# Fitting a Minibinder to the Helical Face of a UrcA Family Protein

A methionine, flexible and nonpolar, lay among asparagines and a glutamate on one helix of the target, a UrcA family protein from Acetobacteraceae. A 67-residue minibinder covering this site was edited step by step, always starting from the best design so far, called the current lead. All structures and effects on binding were computed predictions, not measurements.

Target sequence: MRLPAILLPALLAVAPAAHAQVDASADATVTGGSVPCSELNNRAMEATLVIRQHASVLSPGIDQDSRVQGIVTLGWLDQWAGRLRGMLDVAESIACFDDGDIETYRRALAMATRVANTAREELLRPSRAAAQQQPPRRRY

Starting binder: DEESEKSYKKIRKKILRFILDLDTGDPNDDRREELEELAKEARSADISPSNRRALFRQLRLIARFLR

Folding the sequences together gives this model.
């Protein structure tokens, strides 16, 4: 089958054989708490840690002298938040994770969204104060 | 084996909460101590080998984050 290349991160994380034995993997999911749910939870926890890492870089605010770094970090935060969101959608669909775990992961997503939105607004703002006052200060 | 899964879920929830409580703080000594306690709990728990492997995979990733 022609695969649209490899640029689909969230899709691949859910079903390693979304096509090749997609149904064979589905056989394992019938048990709910079996290997597929444990693997999905493991990946969700990894995504949460990565989200925390990138959010902690963005939370203090974006350094205007390093806007490229902020853009890159925001891109990773958005990407990993999307991956976690997709994992949670799958987990709900196949009745994985406890409701408490789902709520905890969604709290992490809410934090990621809040941090990302703040960073996005900061990056999109032309810094009207700076445009007017010309940052007279240095970075040092 | 219901008890084994319950133990796994309990430890997993503690690890997940620990991840969410990882603020940016630099003083990681207390957090390293908490991580060691989680590792002890995960090592001694009566859980399946695959679940234990999953917990320790997470614990190692967290340990690298705390460096």
């Amino acid at each position: 089958m022609r695969l649209p290349a490899i640029l689909l991160p969230a899709l691949l994380a859910v079903a390693p054989a979304a096509h090749a034995q997609v149904d064979a993997s589905a056989d394992a999911t019938v048990t709910g708490g079996s290997v597929p749910c444990s693997e999905l939870n493991n990946r969700a926890m990894e995504a949460t840690l990565v989200i925390r890492q990138h959010a902690s870089v963005l939370s203090p605010g974006i350094d205007q002298d390093s806007r490229v770094q902020g853009i890159v970090t925001l891109g990773w935060l958005d990407q990993w938040a999307g991956r976690l969101r997709g994992m949670l959608d799958v987990a709900e669909s196949i009745a994985c994770f406890d409701d408490g775990d789902i709520e905890t992961y969604r709290r992490a997503l809410a934090m990621a969204t809040r941090v990302a939105n703040t960073a996005r607004e900061e990056l999109l703002r032309p810094s009207r104060a700076a445009a007017q006052q010309q940052p007279p200060r240095r970075r040092y | 084996d219901e008890e084994s899964e319950k133990s796994y879920k309990k430890i997993r929830k503690k690890i997940l909460r620990f991840i969410l409580d990882l603020d940016t703080g630099d003083p990681n000594d207390d957090r390293r101590e908490e991580l060691e306690e989680l590792a002890k709990e995960a090592r001694s728990a009566d859980i399946s080998p695959s679940n234990r492997r999953a917990l320790f995979r997470q614990l190692r990733l967290i340990a690298r984050f705390l460096r």

From the binder's first helix, Arg12 and Ile15 touched that methionine, target Met45, while Leu16, Ile19 and Leu20 covered the neighbouring surface. The following loop met target Arg52 and Ser56, and the binder's third helix ran from target Asn42 to Gln53.

## The third helix and target Glu46

The first step changed binder leucine 61 to arginine, and the predicted verdict was stabilizing for binding. Leucine had rested against target Glu46; arginine kept that contact and added a salt bridge, suggesting that a positive charge suited this acidic neighbour. Binder Gln58 also gained a hydrogen bond to target Glu46, and binder Ile19 reached target Met45. The variant became the current lead.

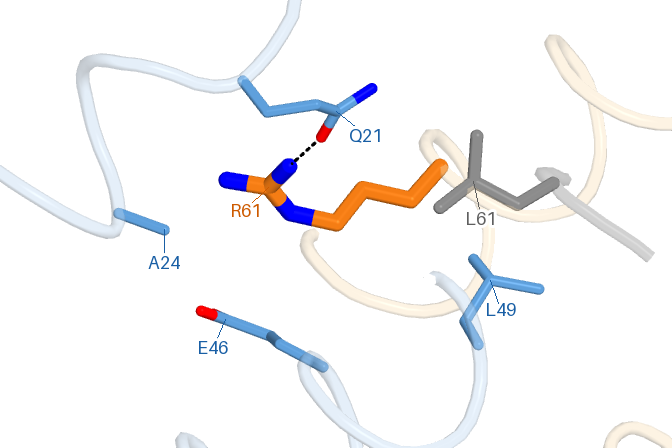
Leucine 61 (gray, old) to arginine (orange, new), with target Gln21, Ala24, Glu46 and Leu49 in blue. Each close-up shows one of several predicted models, with close polar atoms joined by dashes; only those that persist from model to model count as bonds in the text.

Next to the current lead, a variant changing binder serine 50 to alanine was predicted to bind equally well. Neither residue made lasting contact with the target from this third-helix position, and serine stayed.

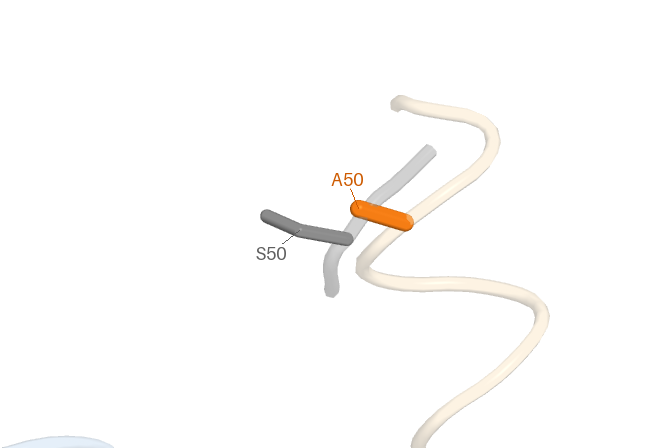
Serine 50 to alanine, with no target residue close enough to draw.

Changing binder arginine 61 to methionine was expected to make the binder stick less tightly. Methionine lay against target Glu46 and Leu49 but could not form the salt bridge, so length alone apparently did not replace arginine's charged tip. Arg61 was retained.

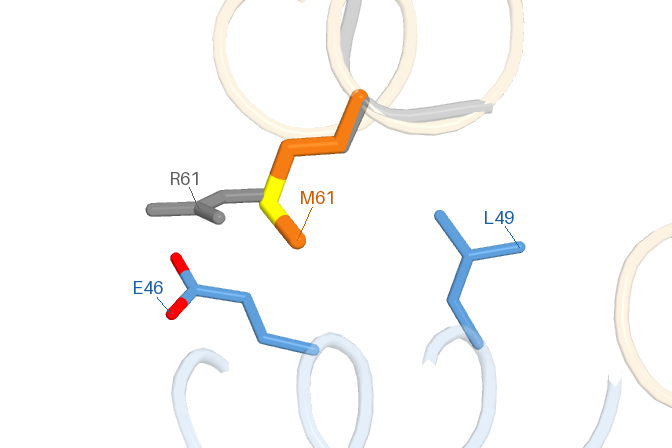
Arginine 61 to methionine beside target Glu46 and Leu49, with the old binder laid onto the new pose.

## The first helix and target Thr104

The next step changed binder leucine 16 to phenylalanine and threonine 24 to isoleucine, with a computed verdict of strongly destabilizing. Leu16 had nestled among target Met45, Thr48, Thr104 and Tyr105, while Thr24, in the loop, touched target Ser56. The variant could not be placed reliably and was dropped. An aromatic ring may have crowded the space at 16, although neither edit was tested alone.

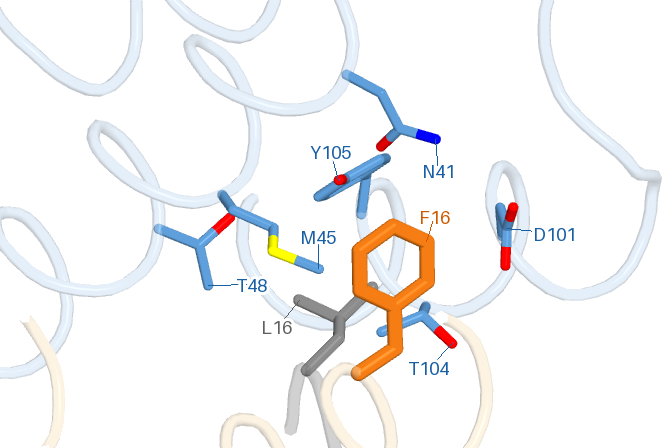
Leucine 16 to phenylalanine among target Asn41, Met45, Thr48, Asp101, Thr104 and Tyr105.

Compared with the current lead, the variant changing binder leucine 20 to tyrosine was predicted to bind far worse. Leucine had fitted against target Thr104, Arg107 and Ala108, whereas tyrosine yielded no trustworthy pose. Its rigid ring was possibly too bulky for this patch, and the edit was discarded.

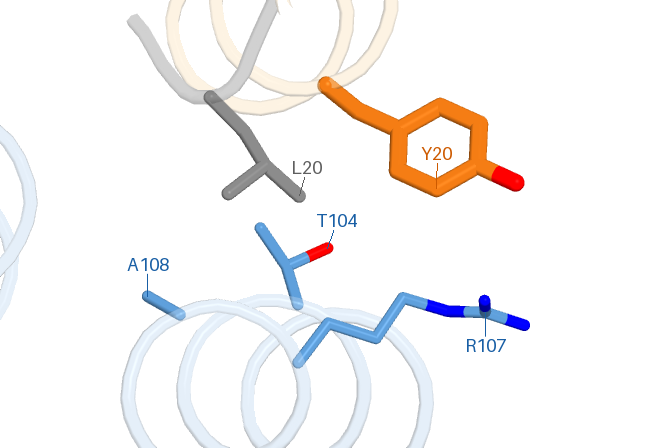
Leucine 20 to tyrosine beside target Thr104, Arg107 and Ala108.

## Target Met45 and its surroundings

Together, binder arginine 17 to lysine, leucine 55 to tyrosine and glutamine 58 to isoleucine were predicted to make the binder stick far more tightly. On the third helix, Tyr55 reached target Met45, where leucine had made no lasting contact. Ile58 gave up glutamine's hydrogen bonds to target Glu46 and the Asn42 backbone but still lay against Met45 and Glu46. Position 17 remained uninvolved.

Elsewhere, binder Tyr8 gained contacts with target Ser38 and Asn42, and binder Leu20 lost target Ala108. Better nonpolar enclosure of the methionine was a plausible explanation, though no single edit could take the credit. All three were carried forward.

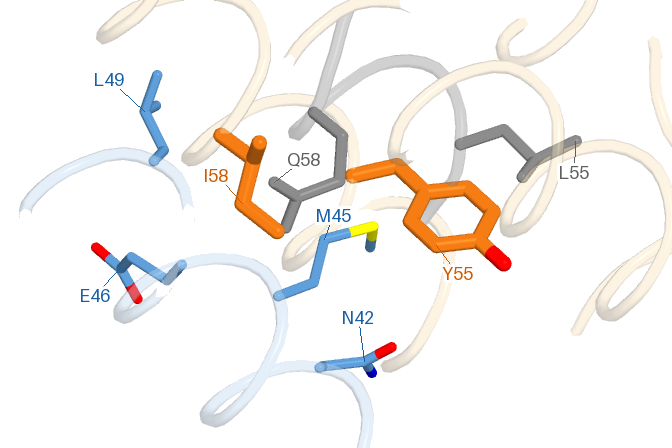
Glutamine 58 to isoleucine and leucine 55 to tyrosine, with target Asn42, Met45, Glu46 and Leu49.

For binder leucine 20 to methionine, asparagine 51 to leucine and phenylalanine 65 to tyrosine, the modelled verdict was destabilizing. Met20 added contact with target Ala108, and either ring at 65 touched target Gln53. Leu51, however, lost asparagine's hydrogen bond to target Asn42, which also parted from binder Tyr8 and Ala54. That disruption may have accounted for the decline, and the edits were dropped.

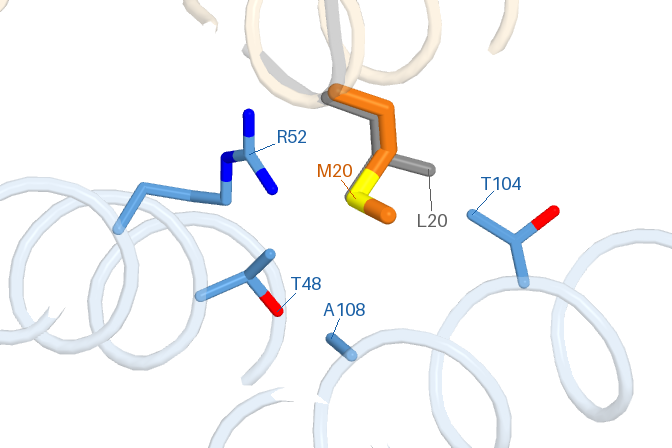
Leucine 20 to methionine near target Thr48, Arg52, Thr104 and Ala108, with the old binder laid onto the new pose.

With binder glycine 25 changed to glutamine, predicted binding matched that of the current lead. Neither loop residue engaged the target steadily. New contacts from binder Ile19 to target Arg52 and binder Arg57 to target Glu46 brought no evident benefit, so glycine stayed.

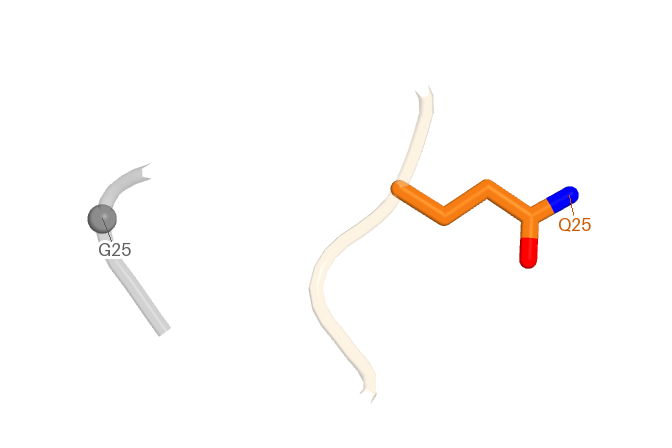
Glycine 25 to glutamine, with the old binder laid onto the new pose and no target residue near enough to draw.

Changing binder tyrosine 8 to tryptophan and isoleucine 58 to alanine was expected to loosen the binder's hold. On the first helix, Trp8 kept a hydrogen bond to target Asn42 and reached Met45 but lost Ser38. The small Ala58 only grazed target Met45 and Leu49, and binder Tyr55 left Met45. Binder Arg12 traded its salt bridges with target Asp98 and Asp101 for hydrogen bonds to Ser38 and Asn42. Either edit could have driven the rearrangement, and neither was kept.

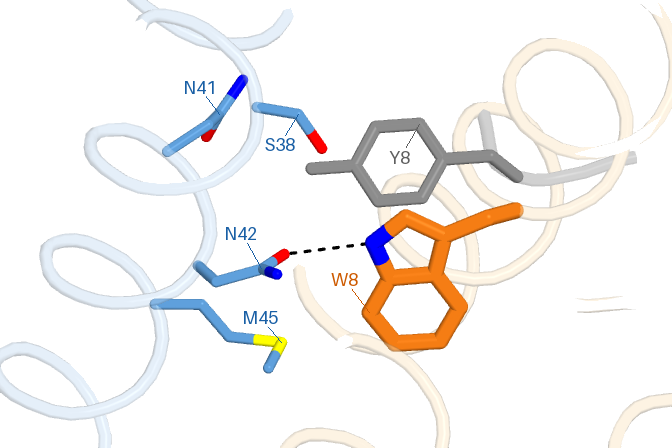
Tyrosine 8 to tryptophan beside target Ser38, Asn41, Asn42 and Met45.

## The binder's charged side chains

The step changing binder glutamate 5 to histidine and arginine 61 to tyrosine was computed to be strongly destabilizing. Position 5 merely brushed target Ser34 in either form. Arg61 by now lay along target Leu49 and Val50; tyrosine kept Leu49, lost Val50 and hydrogen-bonded to Gln53. Because Arg61's earlier salt bridge was already absent, these contacts did not explain so large a decline. The pair was rejected.

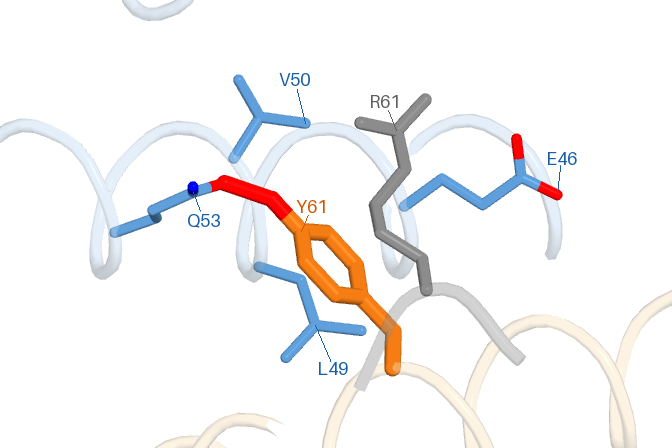
Arginine 61 to tyrosine with target Glu46, Leu49, Val50 and Gln53.

A variant changing binder lysine 13 to glutamine, leucine 20 to isoleucine and phenylalanine 65 to tyrosine was predicted to bind about as well as the current lead. Gln13, on the first helix, gave up salt bridges to target Asp98 and Asp101. Ile20 still touched target Thr104 but lost a backbone hydrogen bond to Arg52, and Tyr65 stayed on target Gln53. The lysine's bridges therefore seemed dispensable, unless the other edits compensated. The lead was unchanged.

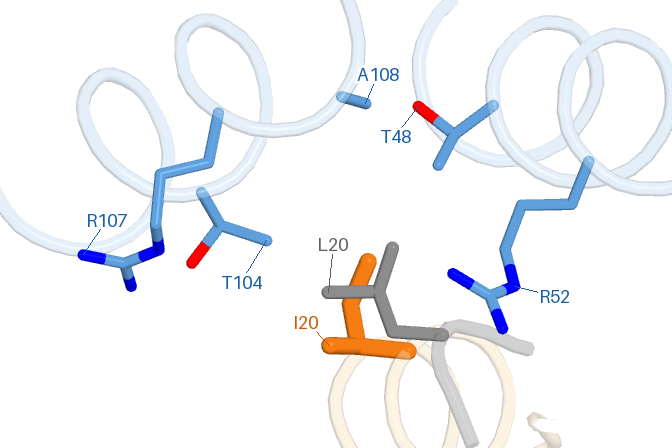
Leucine 20 to isoleucine near target Thr48, Arg52, Thr104, Arg107 and Ala108.

## Along the target helix from Met45 to Ser56

Put simply, binder isoleucine 58 to asparagine was predicted to make the binder stick far less tightly. Isoleucine had covered target Met45 and Glu46; asparagine touched Met45 and Leu49, and binder Arg57 lost its salt bridge to target Glu46. Since the two side chains were broadly similar in size, the likely cost was placing a polar amide against a nonpolar surface. Ile58 stayed.

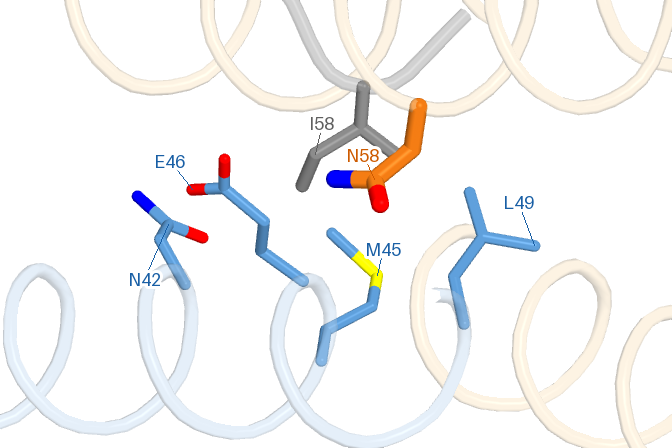
Isoleucine 58 to asparagine among target Asn42, Met45, Glu46 and Leu49.

For binder threonine 24 to valine and isoleucine 62 to valine, the computed verdict was neutral. Val24 still touched target Ser56, and Val62, on the third helix, still met target Leu49. Neither threonine's hydroxyl nor isoleucine's extra carbon appeared essential, but the edits were not adopted.

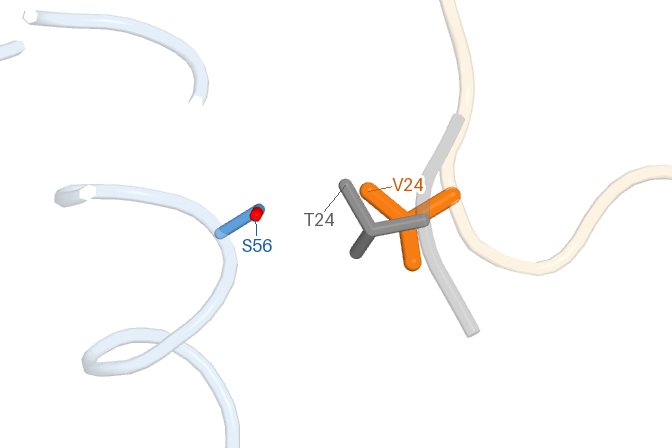
Threonine 24 to valine beside target Ser56.

## Both ends of the first helix

Next to the current lead, the variant changing binder tyrosine 8 to aspartate and leucine 20 to methionine was modelled as binding far worse. Tyr8 had rested on target Ser38 and Asn42 and hydrogen-bonded to both, while Leu20 met target Thr104 and Arg52. No dependable pose emerged, and the pair was dropped. A short, charged aspartate probably could not replace the ring, although its effect was not isolated.

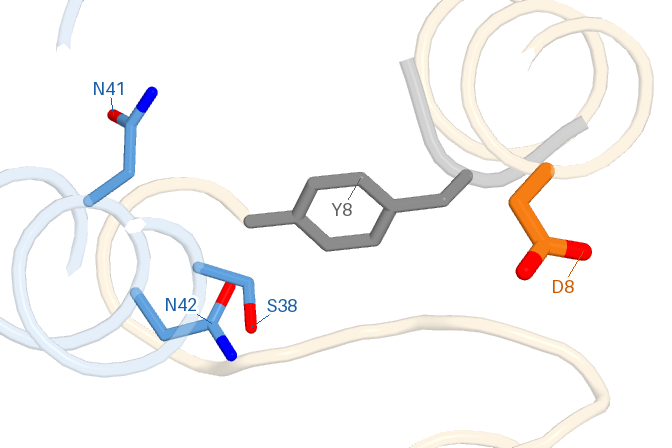
Tyrosine 8 to aspartate near target Ser38, Asn41 and Asn42, with the variant laid onto the earlier design's pose.

Changing binder leucine 20 to methionine and leucine 22 to methionine was expected to tighten the binder's hold. Met20 extended the packing from target Thr104 to Arg107 and Ala108. In the loop, Met22 preserved a backbone hydrogen bond to target Arg52, while another passed from binder position 20 to Ile19. A flexible chain at 20 may have followed the surface better, but it had also appeared in two unsuccessful combinations, so the credit belonged to the pair. Both edits entered the current lead.

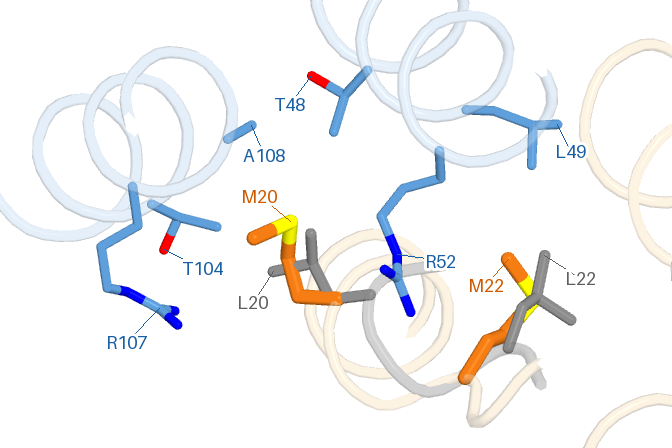
Leucines 20 and 22 to methionine, with target Thr48, Leu49, Arg52, Thr104, Arg107 and Ala108.

## The first helix's face and the third helix's tip

The step changing binder tyrosine 8, leucine 16 and isoleucine 19 each to phenylalanine was predicted to be strongly destabilizing. Leu16 had sat among target Met45, Thr48, Asp101, Thr104 and Tyr105, with Ile19 against target Thr48 and Leu49. The variant had no reliable placement and was discarded. Crowding by the new rings was a possible cause, as was removal of the hydrogen-bonding hydroxyl at position 8.

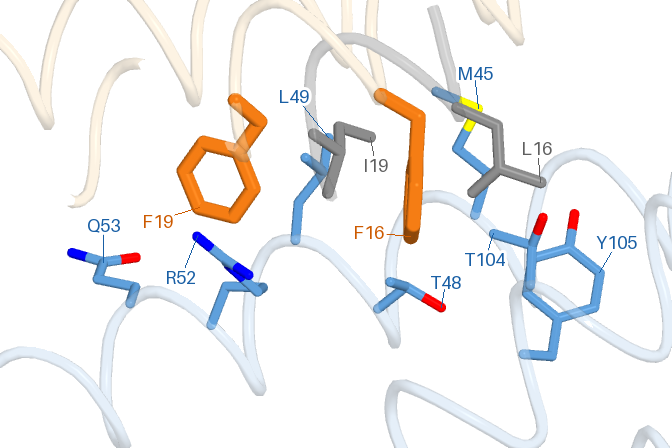
Leucine 16 and isoleucine 19 to phenylalanine, with target Met45, Thr48, Leu49, Arg52, Gln53, Thr104 and Tyr105.

With binder arginine 12 changed to histidine, isoleucine 19 to aspartate and isoleucine 62 to tryptophan, computed binding was far worse than the current lead's. Arg12 had bridged target Asp98 and Asp101, and both isoleucines had touched target Leu49. The new pose was too uncertain to interpret, but lost charge pairing, a buried acid or excess bulk could each have contributed. None of the edits was kept.

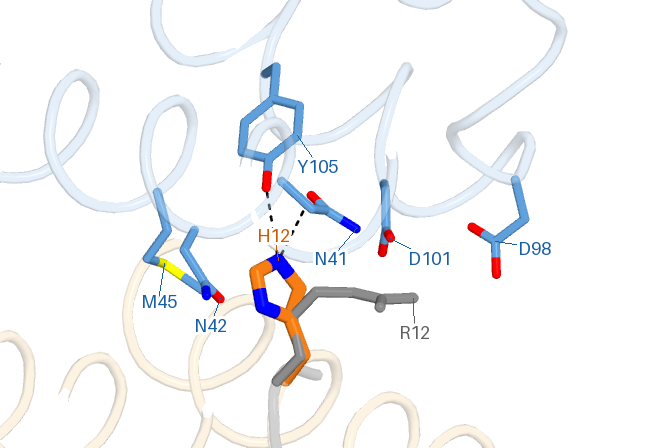
Arginine 12 to histidine among target Asn41, Asn42, Met45, Asp98, Asp101 and Tyr105.

Binder phenylalanine 65 to serine was predicted to leave the binder sticking much as before. The ring had lain on target Gln53 and Ser56, whereas serine only skimmed Gln53. Binder Met20 gained a backbone hydrogen bond to target Arg52, and binder Met22 reached target Leu49. Either the ring added little on this polar edge or those gains offset its loss. Phe65 stayed.

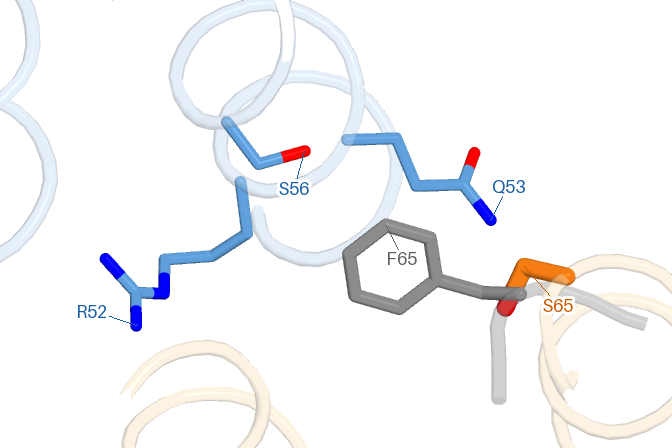
Phenylalanine 65 to serine beside target Arg52, Gln53 and Ser56.

## The whole interface

The best design carried Lys17, Met20, Met22, Tyr55, Ile58 and Arg61. It had a confidently modelled interface and was predicted to bind far better than the start.

Final binder: DEESEKSYKKIRKKILKFIMDMDTGDPNDDRREELEELAKEARSADISPSNRRAYFRILRRIARFLR

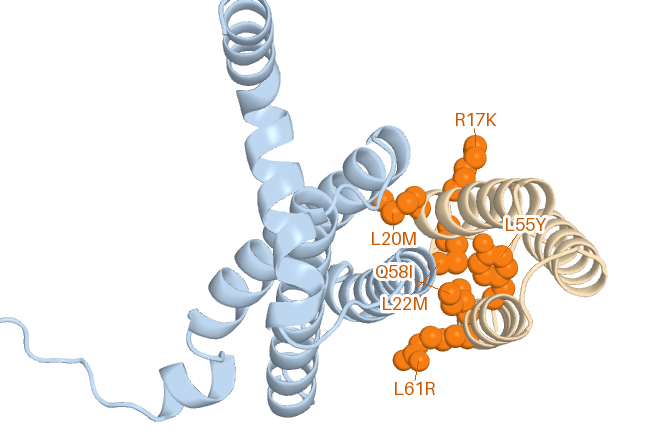
The final complex, with the target pale blue, the binder pale orange and side chains that differ from the start as orange spheres.

The predictions favored a nonpolar centre, with binder Ile15, Leu16, Tyr55 and Ile58 around target Met45, and aliphatic residues at binder positions 19 and 62 against target Leu49. Near target Thr104, they favored a nonaromatic, nonpolar chain at binder position 20, best as methionine paired with Met22. Around this centre, they favored hydrogen bonds from binder Tyr8 and Asn51 to target Asn42, binder Arg12 facing target Asp98 and Asp101, and arginine at binder position 61. Binder positions 13, 24, 25, 50 and 65 appeared tolerant.

The clearest choices to avoid, each tested alone, were asparagine at 58, tyrosine at 20 and methionine at 61. Combined edits also argued, less directly, against aromatic rings at 16, 19, 61 or 62 and against replacing Tyr8, Arg12 or Asn51.